Nanobody mutations at the interface with glycosyltransferase EpsH

Target, bacterial glycosyltransferase EpsH (possibly a single domain of it): MISVIIPAYNATKTIGACLKSVFAQSYKDIEVIIVNDGSTDDLNSALLCVTGKFVVYEQDNQGAPAARNFGFKQSHGESVIFLDADIIMNPKMLEKLHLALKADPEAAFAYSSFYWGWKKFKLWLFSYEKLKEMPYIHTSALIRREVFPGFDIGIKKFQDWDLFLTIAENDGKGVFIAEPLFKVTAKGTMSSWLPSFVYRLPFLRFRAKDKYLEAKEIIRKKHRI

Starting binder, a nanobody (VHH): EVQLVESGGGVVQPGGSLRLSCAASGFTFSTYIMSWVRQAPGKGPEWVSWINPGGFSTFYADSVKGRFTISRDNSKNTLYLQMNSLRPEDTALYYCARDGGWRPGRPSKYSSQGTLVTVSS

Here is the predicted structure of the unmutated complex.
């Protein structure tokens, strides 16, 4: 069984399409856990319109890492995937990720290429050396339950980089599927945080460059890289 | 250098309790899987328990389930093993290890020297 864990904050405009892609998966042995992280929009009304079996948990707003950790604690799947509420999955995504993990007992997680808006992120084979240089693995990877270390809620930026560095430091490697298995919608409602790879996009410039470098140094210091 | 220093061993009667501690230094404790291993007299090493870096997931050998609890305090770089309802067959040298990987029971490069736990009347 795969646990699909969806942190949601003000995701009324995107959650419906996200969940529709979840329930359209060819892999059917799933549980769907939504953590409403103190949304101030009409999220619950959007959820009433969705056909499918899922559980919703409520919490005061604490950010996506805390919401993901809480959703994990409620989950029972042998593997987990953290799916942001603005992602649309390819119908074969969970099946392909599951089969990749099953075929390689030494792999700790499976990840794929993806689209963000119009841009394809091809990525590359897992390399711990490349991961130490830069974040490149999206949080929407299929992770073995026993491998998941928890998100460090004290890390304000680069939570995905911190996650995969921690997995790699414990002899965890990824198996890569060179196919774009999901799409991050560029026009959807923004979550309360951004994935680490967004800060490296050449066509998206963030005005807080000093805060980006400061956050990067926090990760480098924690992992001694 | 990586250092693991355990404490809390001793002699206890059957049904008693002990708490083992393992102080870690020389590495970022909060990012590593930690484990407890024991070796009874005349036997090979036995994996006892495992805890992931965040403390979310714990695993136990069937022989200790429901009696032993592994925990960690990442702010103090310390690993713990609470041992309750102790039995004579729990008598062993107990040591902590930085696990050899995410799979339990793999050999570890870094382990403590060990603390003796003796359960006898």
């Amino acid at each position: 069984m795969i646990s699909v864990i969806i942190p949601a904050y003000n995701a009324t405009k995107t959650i419906g399409a996200c969940l529709k892609s979840v329930f359209a998966q060819s892999y059917k042995d799933i549980e769907v856990i939504i953590v409403n992280d103190g949304s101030t929009d009409d999220l619950n009304s959007a959820l009433l319109c969705v056909t499918g079996k899922f559980v919703v948990y409520e919490q005061d707003n604490q950010g996506a890492p805390a919401a993901r950790n809480f959703g994990f604690k409620q989950s029972h799947g042998e593997s987990v995937i953290f799916l942001d509420a603005d992602i649309i999955m390819n119908p074969k995504m969970l099946e392909k990720l599951h089969l990749a993990l099953k075929a390689d007992p030494e792999a700790a997680f499976a990840y794929s290429s993806f689209y963000w808006g119009w841009k394809k992120f091809k990525l590359w084979l897992f390399s711990y050396e490349k991961l130490k240089e830069m974040p490149y693995i999206h949080t929407s990877a299929l992770i073995r339950r026993e491998v998941f270390p928890g998100f460090d809620i004290g890390i304000k930026k680069f939570q995905d980089w911190d996650l995969f560095l921690t997995i790699a430091e414990n002899d965890g490697k990824g198996v890569f599927i060179a196919e774009p298995l999901f799409k991050v919608t560029a026009k959807g409602t923004m979550s309360s945080w951004l994935p680490s790879f967004v800060y490296r996009l050449p066509f998206l410039r963030f005005r807080a460059k000093d805060k980006y470098l400061e956050a990067k140094e926090i990760i480098r210091k924690k992992h001694r890289i | 250098e990586v250092q693991l220093v355990e404490s809390g061993g001793g002699v206890v009667q059957p049904g008693g309790s002990l708490r083992l501690s393992c102080a870690a230094s020389g590495f970022t404790f909060s990012t590593y899987i930690m484990s407890w291993v024991r070796q009874a007299p005349g036997k090979g090493p036995e994996w006892v328990s495992w805890i992931n870096p965040g403390g979310f997931s714990t695993f136990y050998a069937d022989s200790v389930k429901g009696r032993f609890t592994i925990s960690r305090d990442n702010s103090k770089n310390t690993l713990y093993l609470q041992m309750n309802s102790l039995r004579p067959e729990d008598t062993a040298l107990y040591y902590c290890a930085r696990d050899g990987g995410w799979r339990p029971g793999r050999p570890s490069k870094y382990s403590s020297q060990g603390t003796l736990v003796t359960v006898s009347s």

The site centered on target residues R145 to D152, where a helix runs into a loop. Around them lay the target's helical residues N69, F72, K73, T166, E169, N170 and K222, and loop residues E106 and R224. The starting nanobody used all three binding loops: CDR1 near target E169, N170 and K222, CDR2 against target F72 and P149, and CDR3 against target E106, E146 and V147.

All structures and binding effects described here were inferred by computation, and none was measured. Numbering is sequential along each chain and follows no antibody scheme. Each round mutated the best binder so far, called the parent sequence.

Round 1 made W102S in CDR3, a predicted loss. The tryptophan had rested against target A108, R144, E146 and V147, with a hydrogen bond between its backbone and that of target N170. The serine variant could not be placed reliably on the target. A short hydroxyl side chain probably cannot replace the broad surface of an indole ring, and W102 was kept.

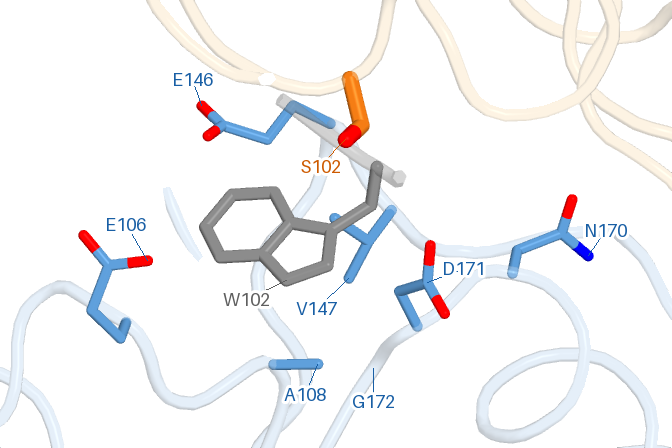
W102S near target A108, E146, V147 and N170, with the old side chain in gray, the new one in orange and target residues in blue. Throughout, dashed lines are the polar contacts of just the one model drawn; some don't hold up in repeat predictions, and the text doesn't count them.

In round 2, the adjacent mutation R103Y was predicted to be deleterious. The arginine had formed a salt bridge with target E106, which a neutral tyrosine cannot do. That may be why the model found no convincing binding position for the variant.

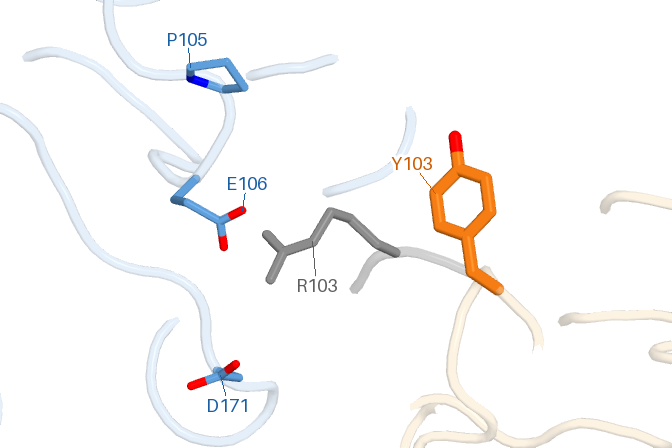
R103Y overlaid on the parent's pose, near target P105, E106 and D171.

Round 3 introduced S57M in CDR2 and was inferior by the score. Serine had only grazed target F72 and R145, so there was little contact to lose, yet the methionine complex was uncertain. The longer, nonpolar side chain may have fitted poorly there.

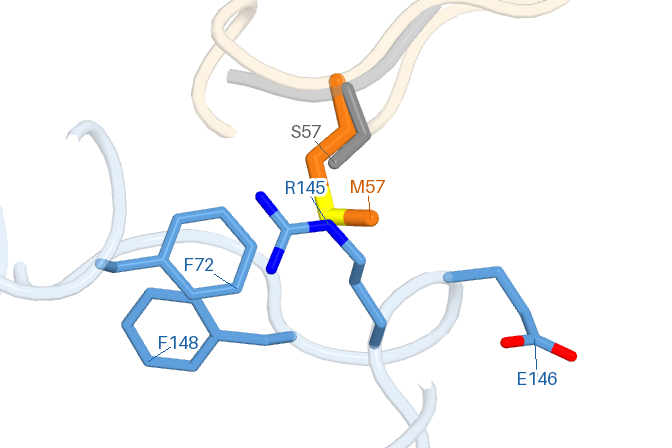
S57M overlaid on the parent's pose, beside target F72, R145 and F148.

With W102H in round 4, the nanobody was less likely to bind, by the model, and had no dependable placement. Histidine retains an aromatic ring but is smaller and more polar than tryptophan. Together with the serine result, this suggested that the patch around target E146 and V147 favored a large, mostly nonpolar surface.

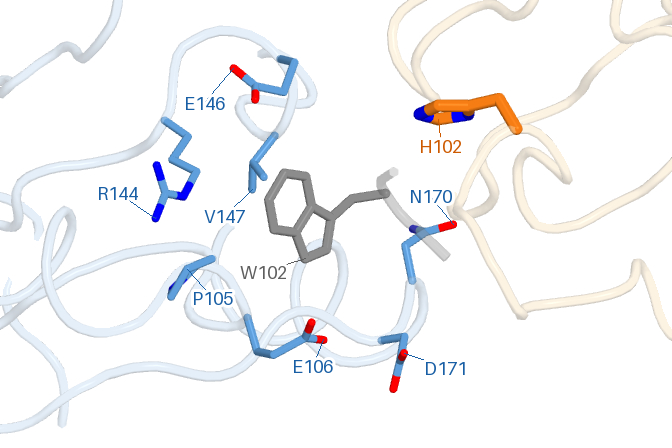
W102H superimposed on the parent's pose, with target R144, E146, V147 and N170.

Round 5 combined T28S, I33L, F56Y and R106P, for a predicted loss. In the parent sequence, T28 hydrogen-bonded to target R224 and the K222 backbone, I33 lay against target N170, and R106 formed a salt bridge with target E106. Binder F56 nestled among target N69, F72, K73 and F148 to G150. Proline removed a charge and tyrosine added a hydroxyl in close quarters, but the variant's structure was uncertain and no single mutation could be blamed.

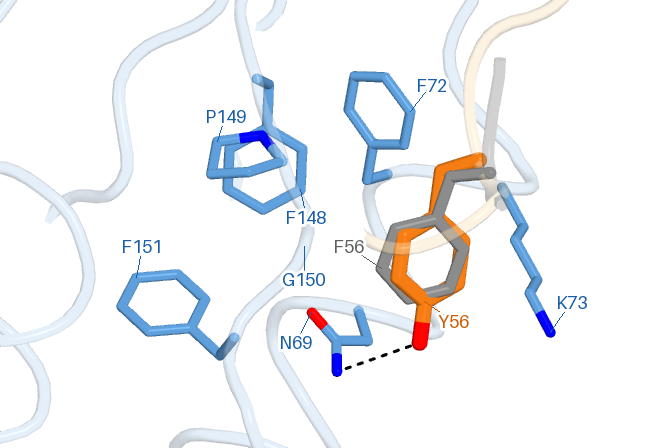
F56Y among target N69, F72, K73, F148 and P149.

Round 6 made F27Q, W50H, G54F and S57E, which together were predicted to be damaging. Binder F27 and S57 had been marginal contacts, whereas W50 leaned on target E146 and G54 shared a backbone hydrogen bond with target P149. No reliable complex emerged. The smaller ring at position 50, the loss of glycine's flexibility or an added negative charge near target E146 could each have contributed.

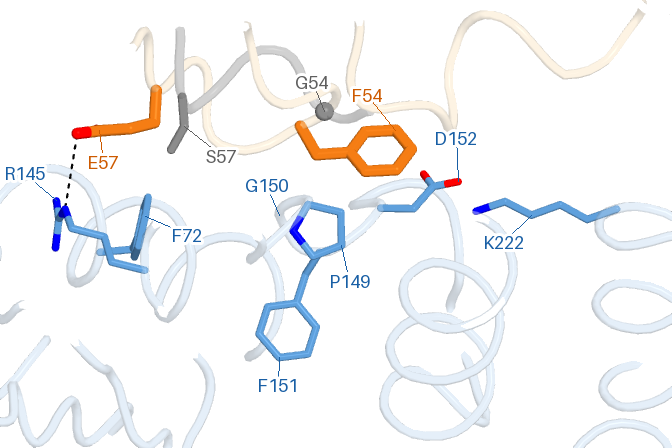
G54F and S57E with target F72, R145 and P149 to D152.

In round 7, the set S30W, T31S, I33N and F56A was inferior by the score. Binder S30 had only brushed target K222, while T31 hydrogen-bonded to target E169 and both T31 and I33 bonded through their backbones to target N170. Removing the well-surrounded F56 ring was a plausible cost, though it was not isolated and the variant's contacts could not be assigned. The starting design remained the parent sequence.

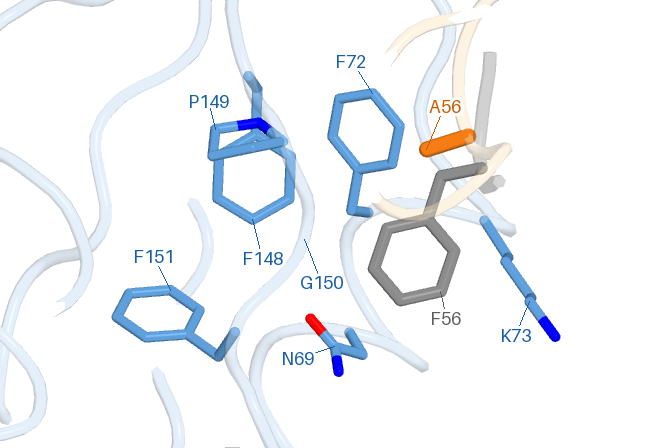
F56A beside target N69, F72, K73, F148 and G150.

Round 8 made Y32R in CDR1, a predicted gain. Tyrosine and arginine both made only glancing contact with target E169 and N170, so the contacts did not explain the result. A positive charge near the acidic target E169 may have helped. This variant became the parent sequence.

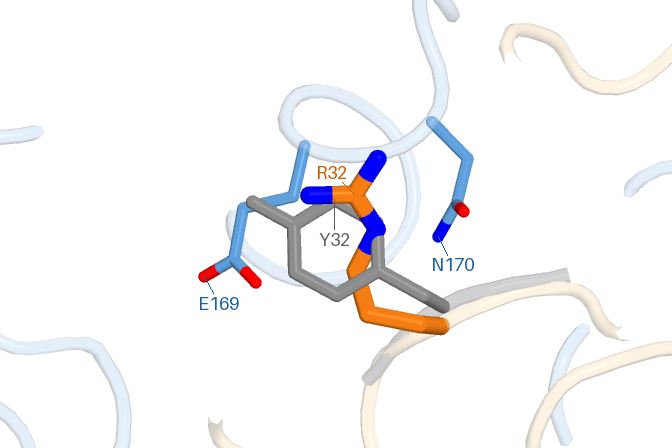
Y32R next to target E169 and N170.

S57L, in round 9, brought a large predicted loss. Serine had sat at the fringe of target F72, R145 and E146, and the leucine variant had no trustworthy binding position. As with methionine, a bulky nonpolar side chain seemed ill suited to this spot, and it was not kept.

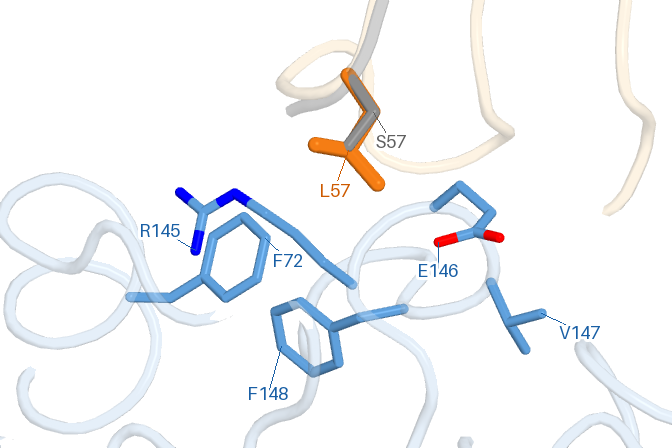
S57L overlaid on the parent's pose, near target F72, R145, E146 and F148.

Round 10 combined I33E, P53E, G100A and R106H and was predicted to be strongly deleterious. Binder I33 had contacted target N170, P53 had rested on target P149 and T166, and G100 had skimmed target D171. Binder R106 had formed salt bridges with target E106 and D171. The model could not settle on a complex. Putting acids at nonpolar packing positions while removing an arginine probably suited this acidic surface badly, though the effects could not be separated.

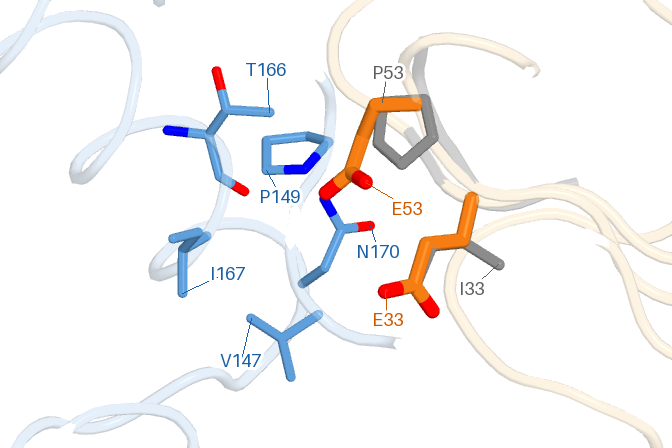
P53E and I33E superimposed on the parent's pose, with target V147, P149, T166 and N170.

In round 11, I33F was predicted to be beneficial. Phenylalanine preserved isoleucine's packing and backbone hydrogen bond with target N170 and also reached target V147. The larger ring apparently covered more nonpolar surface without disturbing the backbone contact. F33 joined R32 in the parent sequence.

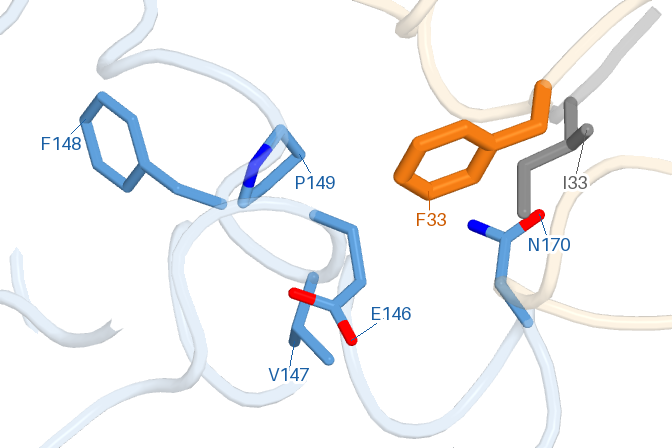
I33F beside target V147, F148, P149 and N170.

Round 12 made F27Y, which was predicted to be neutral. Either ring lay at the edge of the interface, scarcely in contact with target R224, and the added hydroxyl found no partner on the target. The parent sequence kept F27.

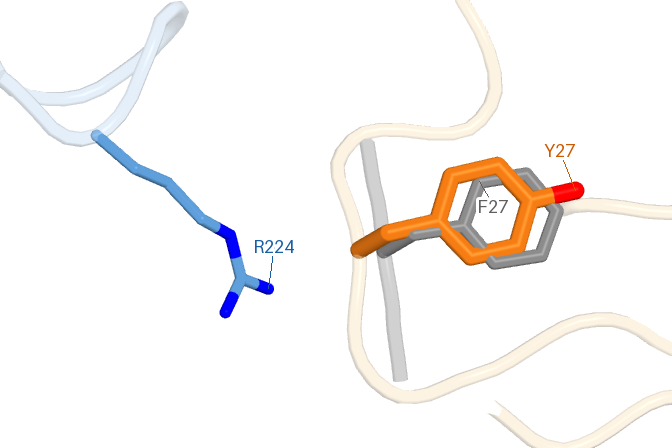
F27Y near target R224.

Round 13 combined the reversion R32Y with G54L, S57N and P104R, and was superior by the score. Binder R32, which by then hydrogen-bonded to target N170, gave way to a tyrosine lying against target E169. L54 exchanged glycine's backbone hydrogen bond with target P149 for packing against target G150 and F151. Where serine had barely reached target F72, N57 rested on it and hydrogen-bonded to the backbone of target R145 and F148. Asparagine's compact amide can make such bonds, which the methionine and leucine side chains could not. Neither residue at binder position 104 made steady contact.

Elsewhere, binder F33 gained contact with target F148 and P149, and binder N52 gained a hydrogen bond to the target P149 backbone. Binder T28 lost its contacts with target K222 and R224. The interface seemed to have shifted toward the target's central loop, although no one mutation could be credited. All four were carried forward.

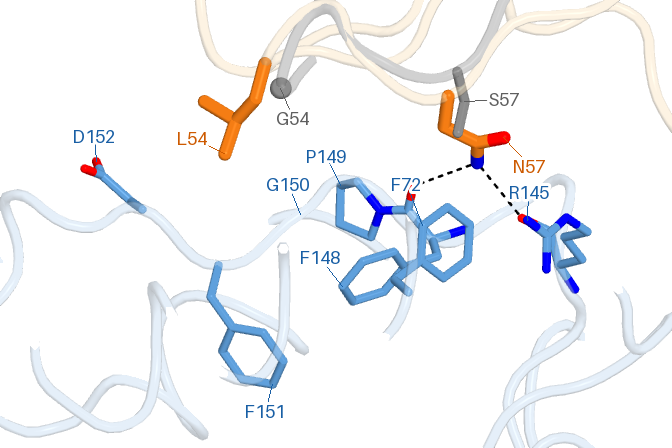
G54L and S57N with target F72, R145, F148, G150 and F151.

F33M, in round 14, left the nanobody less likely to bind, by the model. Methionine kept the contact with target V147 and the backbone hydrogen bond to target N170, but no longer packed against target F148, P149 or N170. A new contact between binder F59 and target E146 did not make up the difference. The flat ring probably filled this space better than a flexible chain, and F33 stayed.

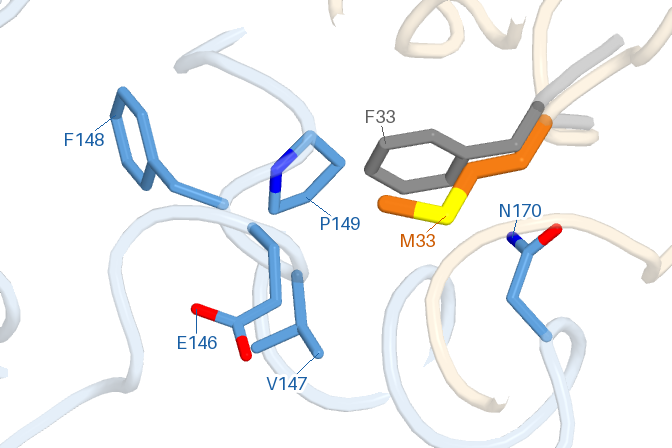
F33M near target V147, F148, P149 and N170.

Round 15 made Y32S, a large predicted loss. Serine gave up tyrosine's packing against target E169 and only grazed target N170. Neighboring binder T31 gained a hydrogen bond to target E169 but lost contact with target K222. Since arginine had also served at position 32, the likely need was for a large side chain, aromatic or not. Y32 was retained.

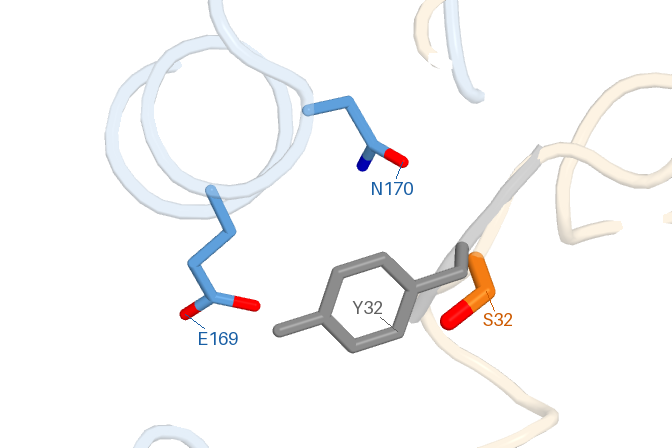
Y32S beside target E169 and N170.

In round 16, N57P was predicted to be severely damaging. Proline still touched target F72, but the hydrogen bonds to the backbone of target R145 and F148 were gone. Nearby, binder N52 lost its bond to target P149, and binder L54 and F56 lost contact with target F151 and N69, respectively. Proline donates no hydrogen bonds and restricts the backbone, so it may have both removed an anchor and distorted CDR2.

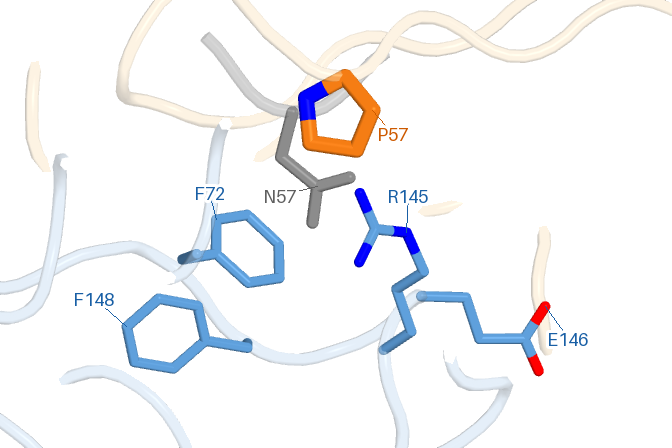
N57P with target F72, R145, E146 and F148.

Round 17 made P53L, which was far inferior by the score. Proline had sat against target P149, and with leucine the model gave no reliable arrangement of the two proteins. Here the compact, rigid ring may have both fitted the target and held CDR2 in shape, so the parent sequence was unchanged.

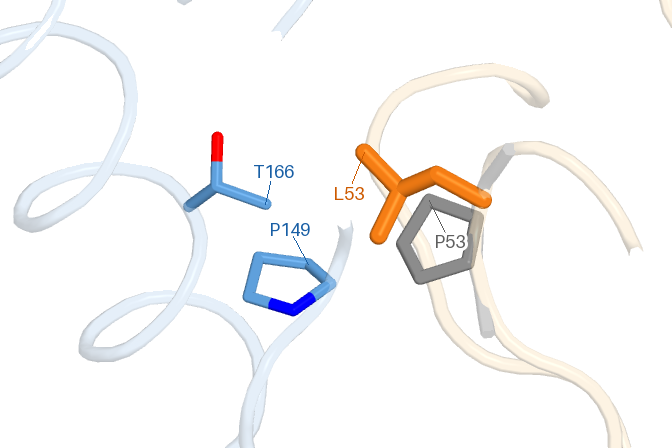
P53L overlaid on the parent's pose, near target P149 and T166.

The best design overall came from round 13. It differed from the start by I33F, G54L, S57N and P104R, was far superior to it by the score, and had a confidently predicted interface.

Final binder: EVQLVESGGGVVQPGGSLRLSCAASGFTFSTYFMSWVRQAPGKGPEWVSWINPLGFNTFYADSVKGRFTISRDNSKNTLYLQMNSLRPEDTALYYCARDGGWRRGRPSKYSSQGTLVTVSS

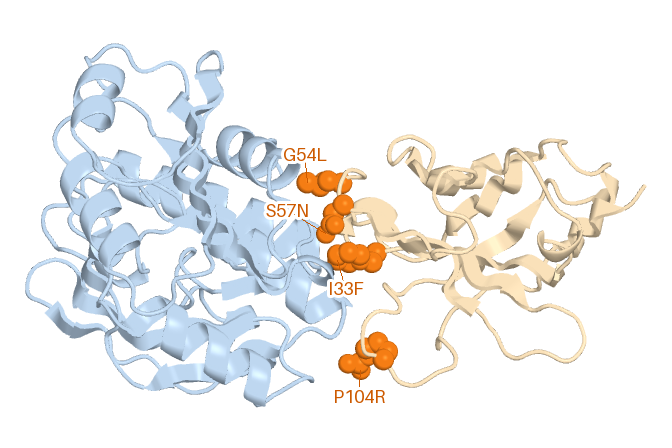
The final complex, with the target in pale blue, the binder in pale orange and side chains that differ from the start as orange spheres.

For this target, the predictions favored a binder that covered target E146 to F151 with rings and nonpolar side chains while hydrogen-bonding to the backbone in and beside that stretch. Large aromatics suited three binder positions: F33 between target V147, P149 and N170, F56 among target F72, K73 and F148, and W102 over target E146 and V147. Binder N52 and N57 supplied small amides for the target backbone, P53 and L54 packed along the target loop, and W50 met target E146. Binder position 32 favored a large side chain near target E169, while the backbones of binder T31 and F33 held target N170. Support for N52, W50, L54 and F56 was less direct, because none was changed alone, and R104 had no demonstrated role.

The predictions disfavored shrinking W102, serine at binder position 32, methionine in place of F33, leucine in place of P53, and methionine, leucine or proline at position 57. Replacing binder R103 with tyrosine was also unfavorable, although its salt bridge was not among the final contacts. Glutamates at binder positions 33, 53 and 57 appeared only in losing combinations, a weaker reason to avoid adding negative charge at this site.